# Fitting a nanobody to a helix and strand of 3-hydroxyacyl-CoA dehydrogenase

A surface that mixes charged and hydrophobic groups poses a double problem: a binder must cover the nonpolar parts while replacing the water it strips from the polar ones. This site on a 3-hydroxyacyl-CoA dehydrogenase from Bacilli is such a surface, with lysines and acidic residues set among aromatic and aliphatic side chains.

Target sequence: MDKQWVILKDHVQDEWLDYNGHMNDAEYARVFSWAGFNWMKEVGFNDAFRRKHQYTIFTLESHICYLAEMKPNEAFEVSLQVLDYDKKRVHFFFQLFGSNGKRAATCEQILMGMDQKQRRPAPFPHELFEKIKHLAEQQAGLPRPKEVGQTIGIRRKDKQKDH

Starting nanobody (VHH): EVQLVESGGGLVQPGGSLRLSCAASGFDFSYHHMSWVRQAPGKGLEWVATIGFFYNVTDYVDSVKGRFTISRDNAKKSLYLQMNSLRAEDTAVYYCAKNRFGSFGGEFDYRGQGTLVTVSS

Predicted complex (target, then binder):
């Protein structure tokens, strides 16, 4: 994967619709969670690995921007970009694209590795760290999406002032 | 519509080999984890093996490790199971399965009709 990693493809399910007939906001979060699980499985972070290493990964922060509606049965895909990492944390950016290629939502996350026995943060096992590092290196040339680092708030414009 | 069609089953003596195939259609095969599951007569479904789609990471139930190899061909939208050193206990209907999202394993959205493998003298 030398650019965007498409980690999940599916269609909007009827059960995901809200009272307006569009994809419910909670379901966007579920889709992003599924994208994270797909990444974990792809890098070998499965049940056997977790039991062997007594290790898990927690989501510490998640920030979702809702950019467009998603309709019943609309096809979508989710891309994954590594923004940053260290020994025990990875900073992900997911983008949800609808059937016309338009960005429908974004999800910025911080994940942290955890020692399950001691119940505290711990470095990624070597195999996992190397895959995070490799992905980050492959993606080093990707642009930083404009939603990265945005905070929640009401954006108020001052009245236009004379020059 | 999702379709999974298994083939390659049959009668084989203990110690023999078979290769199962699964033709997939109706979804983006190249973006899904795929599994083989089996059901012995009168028993429940048992997960056998799973393969990822990007790095092709594999995992197997302990009873088949070293004897079975799961593989895939994304261009042919096909999943395979090479079964060597077959034992009577491997007798089952084998199903090709599309893994459920949001689960590490053992849960499936779809499975095929199955192909019967009988290991007997």
């Amino acid at each position: 994967m030398d650019k965007q990693w498409v980690i999940l493809k599916d269609h909007v399910q009827d059960e995901w619709l809200d009272y307006n007939g569009h994809m419910n906001d909670a379901e966007y979060a579920r889709v992003f969670s599924w994208a994270g699980f797909n990444w974990m499985k792809e890098v070998g972070f499965n049940d056997a690995f977790r039991r062997k290493h007594q290790y898990t990964i927690f989501t510490l922060e998640s920030h979702i921007c809702y950019l467009a509606e998603m309709k019943p049965n609309e096809a979508f895909e989710v891309s994954l970009q590594v923004l940053d990492y260290d020994k025990k944390r990875v900073h992900f950016f997911f983008q949800l694209f609808g059937s016309n290629g338009k960005r429908a939502a974004t999800c910025e996350q911080i994940l942290m590795g955890m020692d399950q026995k001691q119940r505290r943060p711990a470095p990624f096992p070597h195999e996992l760290f190397e895959k995070i590092k490799h992905l980050a290196e492959q993606q080093a040339g990707l642009p930083r999406p404009k939603e990265v680092g945005q905070t929640i708030g009401i954006r108020r414009k001052d009245k236009q002032k004379d020059h | 519509e999702v379709q999974l069609v298994e083939s390659g089953g049959g009668l084989v003596q203990p110690g023999g080999s078979l290769r199962l195939s699964c033709a997939a259609s109706g979804f983006d095969f190249s973006y899904h984890h795929m599994s083989w599951v089996r059901q012995a007569p009168g028993k429940g479904l048992e997960w056998v093996a799973t393969i990822g789609f990007f790095y092709n990471v594999t995992d197997y139930v302990d009873s088949v490790k070293g004897r079975f190899t799961i593989s895939r061909d994304n261009a042919k939208k096909s999943l395979y199971l090479q079964m060597n050193s077959l034992r009577a206990e491997d007798t089952a209907v084998y199903y090709c399965a599309k893994n459920r999202f949001g689960s590490f394993g053992g849960e499936f959205d779809y499975r095929g009709q199955g192909t019967l493998v009988t290991v007997s003298s």

Numbering is sequential along each chain and follows no antibody scheme. All structures and outcomes here are computed predictions, untested by experiment. Each round makes one edit to the best design so far and is judged against it.

## CDR1 and CDR3

Round 1 makes Tyr31Val in CDR1, where the tyrosine rests against target Val6 and Lys9. With this edit, binding is predicted to be poorer. No reliable bound arrangement emerges, perhaps because valine is too short to cover the same surface. Tyr31 stays.

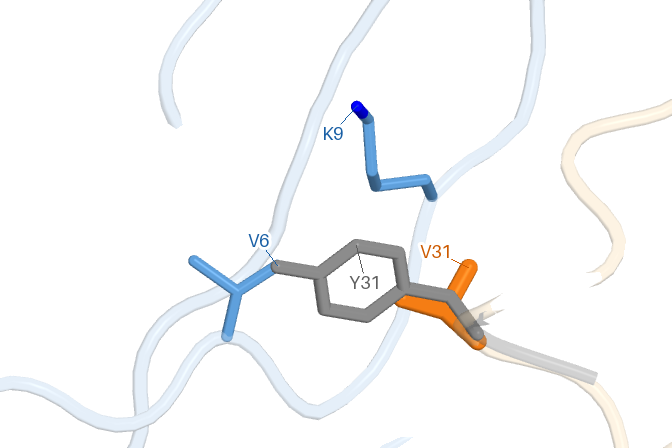
Tyr31Val beside target Val6 and Lys9, with the old side chain gray, the new one orange and target residues blue. Each close-up shows one of several predicted models, with close polar atoms joined by dashes; the text follows the consensus of the predictions, so the two can differ.

Round 2 makes Gly105Thr in CDR3, at a glycine with no lasting target contact. The prediction is that binding falls sharply. The nanobody cannot be placed with confidence, and contacts do not explain why. The loop may need a backbone shape that glycine allows, and Gly105 is retained.

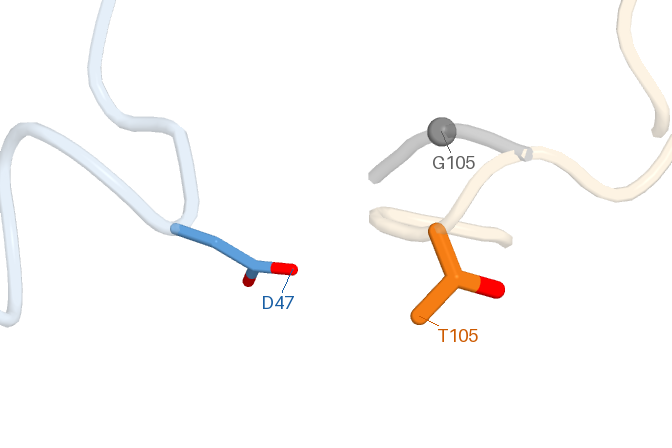
Gly105Thr, shown with target Asp47.

Round 3, Phe101Tyr, adds a hydroxyl to a CDR3 ring that touches target Leu8, Asp10, Trp34 and Asn38. For this binder, the edit is expected to help binding. Tyrosine gives up the Asn38 contact, keeps the others and hydrogen-bonds to Asp10. Supplying a partner for that carboxylate probably explains the gain, and Tyr101 is carried forward.

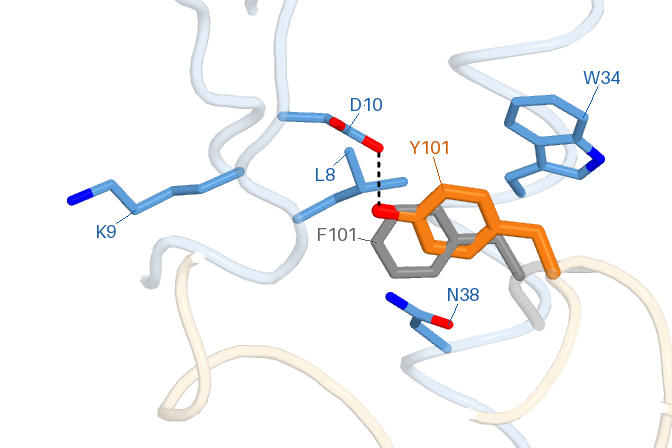
Phe101Tyr among target Leu8, Lys9, Asp10, Trp34 and Asn38.

Round 4, Tyr101Lys, exchanges that ring and its bond to target Asp10 for a flexible, positive side chain. If this edit is made, modelled binding is far poorer. No dependable complex results, suggesting that a charge complementary to Asp10 cannot replace ring packing on target Leu8 and Trp34. Tyr101 remains.

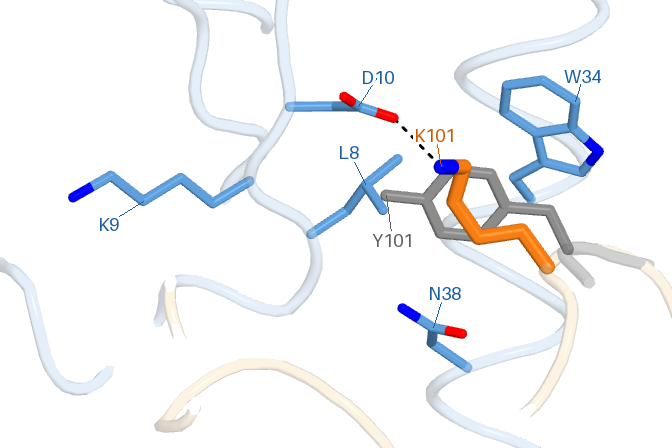
Tyr101Lys among target Leu8, Lys9, Asp10, Trp34 and Asn38.

## CDR2 and the edges of the site

Round 5 makes Phe53Tyr in CDR2. The phenylalanine lies against target Ile7 and Glu42, and its backbone hydrogen-bonds to Glu42. Here predicted binding is down steeply. The variant's placement is uncertain; the added hydroxyl may find neither room nor a partner. Phe53 is kept.

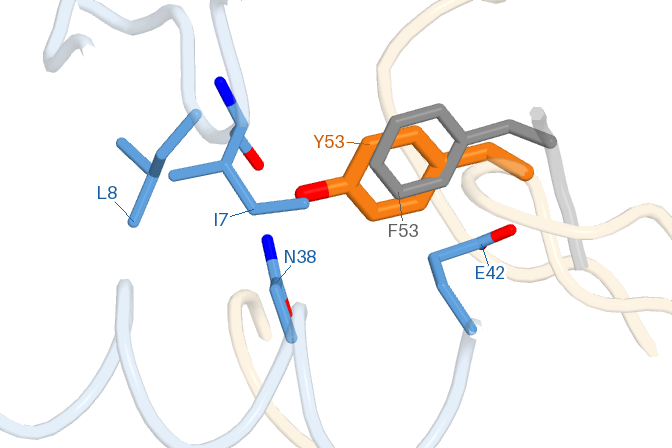
Phe53Tyr laid onto the earlier design's pose, with target Ile7, Leu8, Asn38 and Glu42.

Round 6, Arg100His, replaces a CDR3 arginine that only grazes target Lys41. The edit is expected to hinder binding. Histidine brushes target Trp34 and Lys41, and binder Tyr101 gains a backbone hydrogen bond to Lys41, so the contacts do not account for the decline. Arg100 stays.

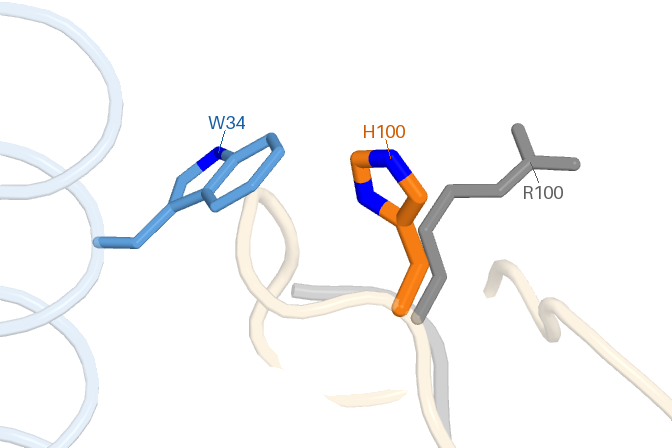
Arg100His, shown with target Trp34.

Round 7, Asp59Arg, reverses the charge of a CDR2 residue in marginal contact with target Asn46 and Ala48. With this change, binding is predicted to be much poorer. No convincing binding mode appears. One possible cause is repulsion from target Arg50 and Arg51, and Asp59 is retained.

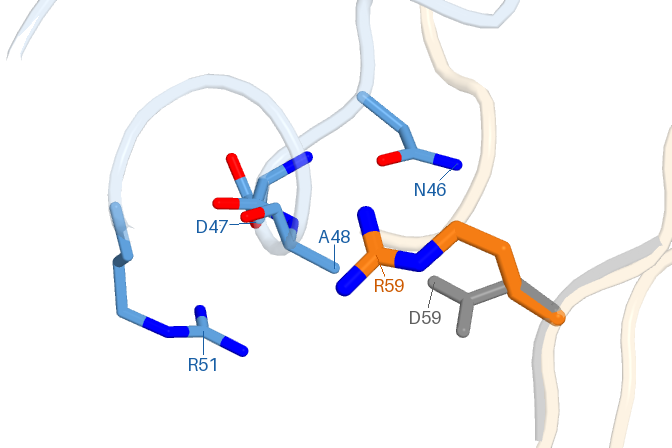
Asp59Arg laid onto the earlier design's pose, with target Asn46, Asp47, Ala48 and Arg51.

## Aromatic side chains across the three loops

Round 8, Tyr31Pro, returns to the ring covering target Val6 and Lys9. The computed result is a large drop in binding. The complex is poorly defined, plausibly because proline both removes the aromatic surface and constrains the CDR1 backbone. The edit is set aside.

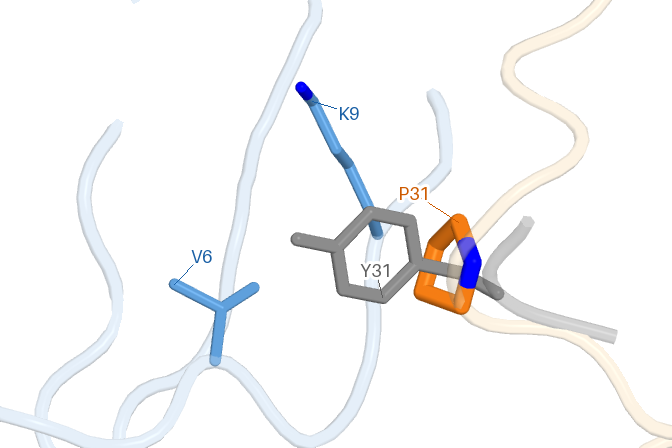
Tyr31Pro beside target Val6 and Lys9.

Round 9 makes Tyr55Asn in CDR2. The tyrosine contacts target Trp5 and Glu42 and bonds to the latter through its backbone. For this binder, the edit is predicted to hinder binding severely. No trustworthy placement is found. Asparagine could in principle keep the backbone bond, so lost ring packing is the likelier cause. Tyr55 stays.

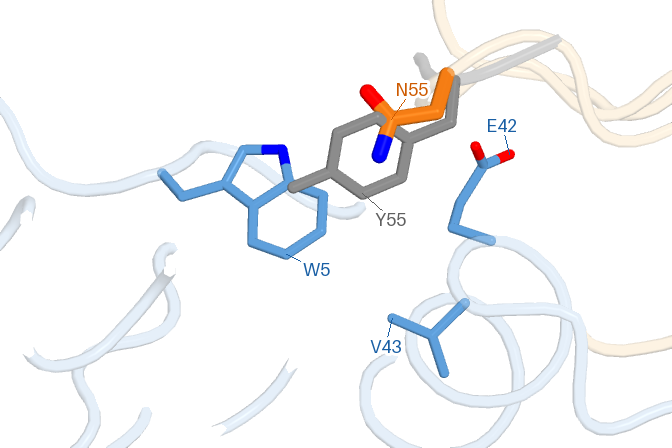
Tyr55Asn laid onto the earlier design's pose, with target Trp5, Glu42 and Val43.

Round 10, Tyr31Asp, puts a short acid where the ring meets target Val6 and Lys9. If this edit is made, binding is expected to be far poorer. The bound geometry is unresolved. Any attraction to Lys9 apparently fails to repay the loss of nonpolar contact, and Tyr31 remains.

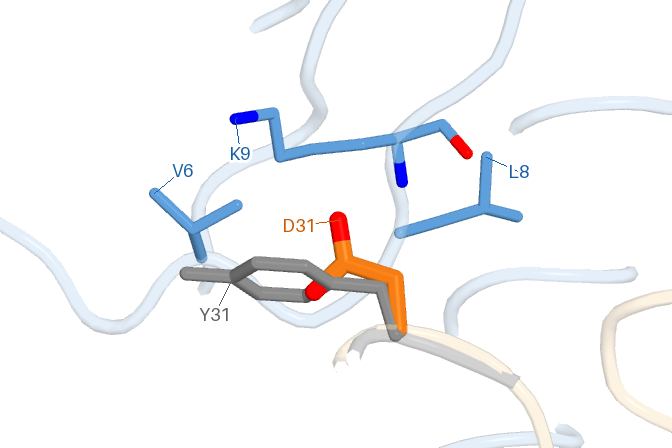
Tyr31Asp laid onto the earlier design's pose, with target Val6, Leu8 and Lys9.

Round 11, Phe104Pro, replaces a CDR3 ring nestled among target Phe37, Lys41, Phe45, Asn46 and Arg50. The prediction has binding down sharply. The nanobody has no well-defined position; proline probably leaves this patch uncovered and may also distort the loop. Phe104 is kept.

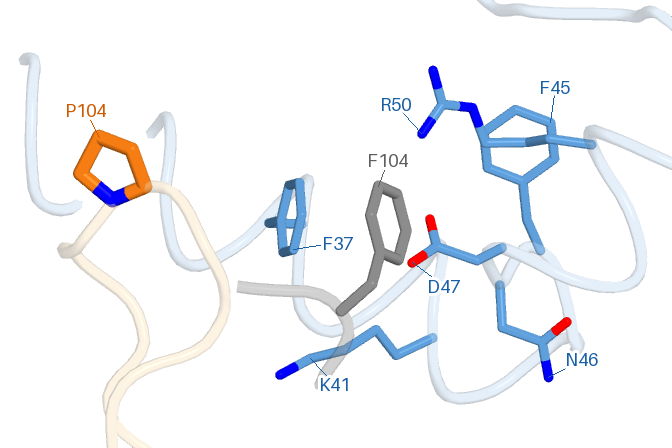
Phe104Pro laid onto the earlier design's pose, with target Phe37, Lys41, Phe45, Asn46, Asp47 and Arg50.

## Around target Glu42 and the nearby strand

Round 12, Val57Thr, swaps a methyl for a hydroxyl on a CDR2 residue that leans against target Glu42. The edit is predicted to help binding greatly. Threonine preserves the packing and hydrogen-bonds to the Glu42 backbone. Binder Asn56 also gains a backbone hydrogen bond to Glu42, and binder Phe54 now reaches target Trp39. A polar group in a nearly unchanged shape seems to seat the whole loop better. Thr57 is carried forward.

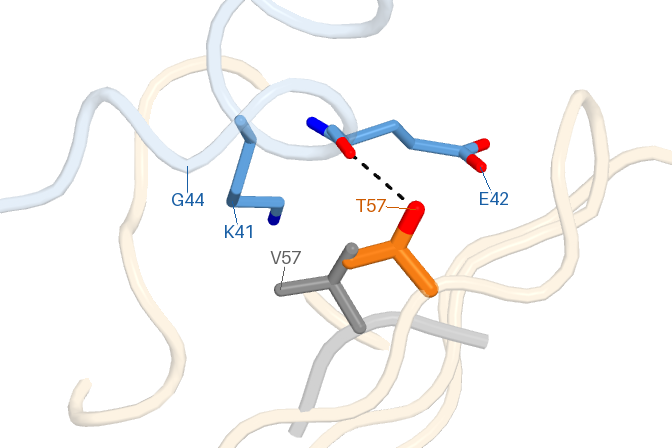
Val57Thr beside target Lys41, Glu42 and Gly44.

Round 13, Tyr101Leu, replaces the ring that touches target Leu8, Asp10 and Trp34 and hydrogen-bonds to Asp10. With leucine here, modelled binding is poorer. The Leu8 and Trp34 contacts survive, but those with Asp10 vanish, suggesting that hydrophobic packing does only part of this position's work. Tyr101 stays.

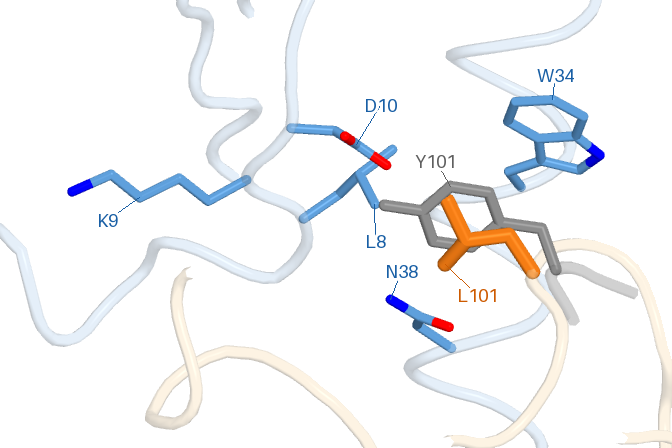
Tyr101Leu among target Leu8, Lys9, Asp10, Trp34 and Asn38.

Round 14 makes Phe54Ile in CDR2. The phenylalanine touches target Trp5, Val6, Ile7, Trp39, Glu42 and Leu135, with a backbone hydrogen bond to Glu42. Here predicted binding is up. Isoleucine keeps that bond and packs against target Ile7, Asn38, Trp39 and Glu42, although binder Asp59 loses a hydrogen bond to target Asn46. The compact, branched side chain may fit the helix more snugly. Ile54 is carried forward.

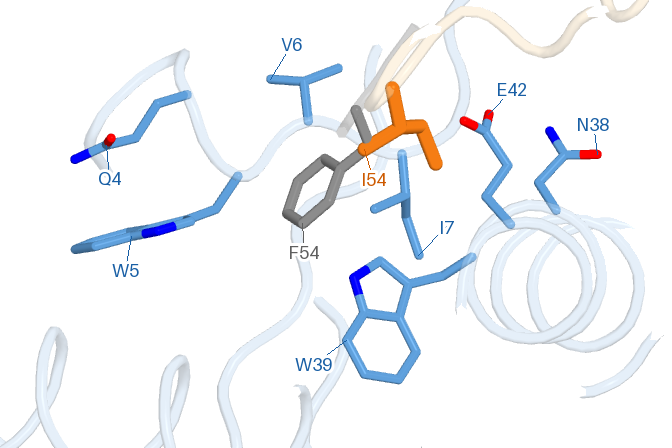
Phe54Ile with target Trp5, Val6, Ile7, Asn38, Trp39 and Glu42.

Round 15, Tyr31Glu, substitutes a longer acid for the ring on target Val6 and Lys9. For this binder, the edit is expected to hinder binding greatly. Glutamate touches only Lys9, and the nanobody shifts: its His33 loses target Lys41, and its Ile54 loses target Asn38 and Trp39. Together with the other edits at position 31, this suggests that the ring helps orient the whole binder. Tyr31 is retained.

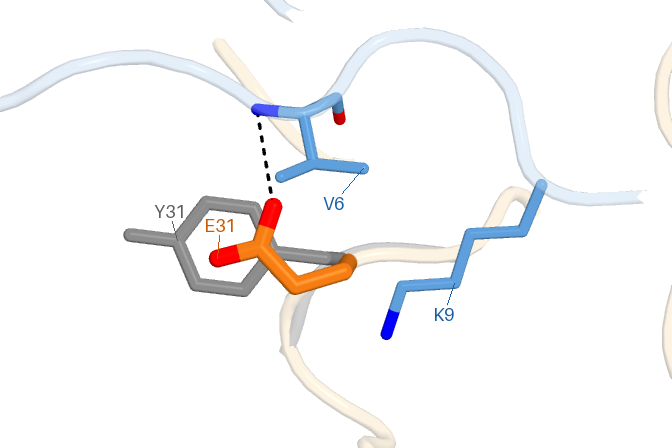
Tyr31Glu beside target Val6 and Lys9, with the old binder laid onto the new pose.

## The interface as a whole

The best design overall carries Phe54Ile/Val57Thr/Phe101Tyr. Its predicted binding is far better than that of the start, and its interface is modelled with confidence.

Final sequence: EVQLVESGGGLVQPGGSLRLSCAASGFDFSYHHMSWVRQAPGKGLEWVATIGFIYNTTDYVDSVKGRFTISRDNAKKSLYLQMNSLRAEDTAVYYCAKNRYGSFGGEFDYRGQGTLVTVSS

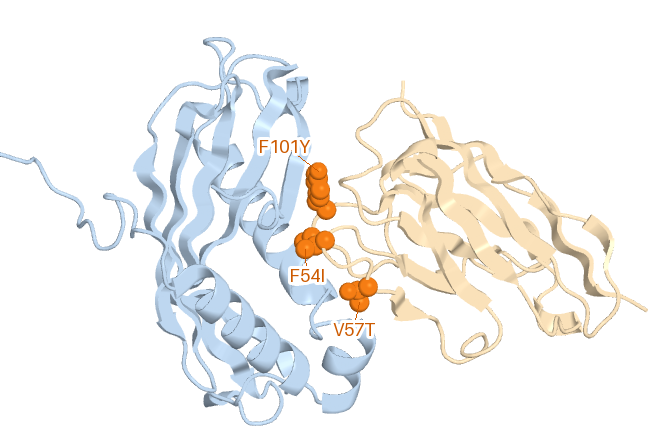
The whole final complex, with the target pale blue, the binder pale orange and the Phe54Ile/Val57Thr/Phe101Tyr side chains as orange spheres.

The predictions favor a binder that surrounds target Glu42 with hydrogen bonds, here from His33, the CDR2 backbone from residues 53 to 57, and the small hydroxyl-bearing side chain of Thr57. They prefer isoleucine to phenylalanine at binder position 54, against the helix. At position 101 they favor tyrosine, which both covers target Leu8 and Trp34 and bonds to Asp10.

They also favor keeping the binder's other contact rings: Tyr31 on target Val6 and Lys9, Phe53 on Ile7, Tyr55 by Trp39 and Val43, and Phe104 by Phe37 and Phe45. They weigh against small or acidic residues at binder position 31, an added hydroxyl at 53, asparagine at 55, lysine or leucine at 101, and proline at 31 or 104. Binder Asp59, Arg100 and Gly105 touch the target little, yet each is preferred to the one replacement tried, so sparse contact does not mean a position is free to change.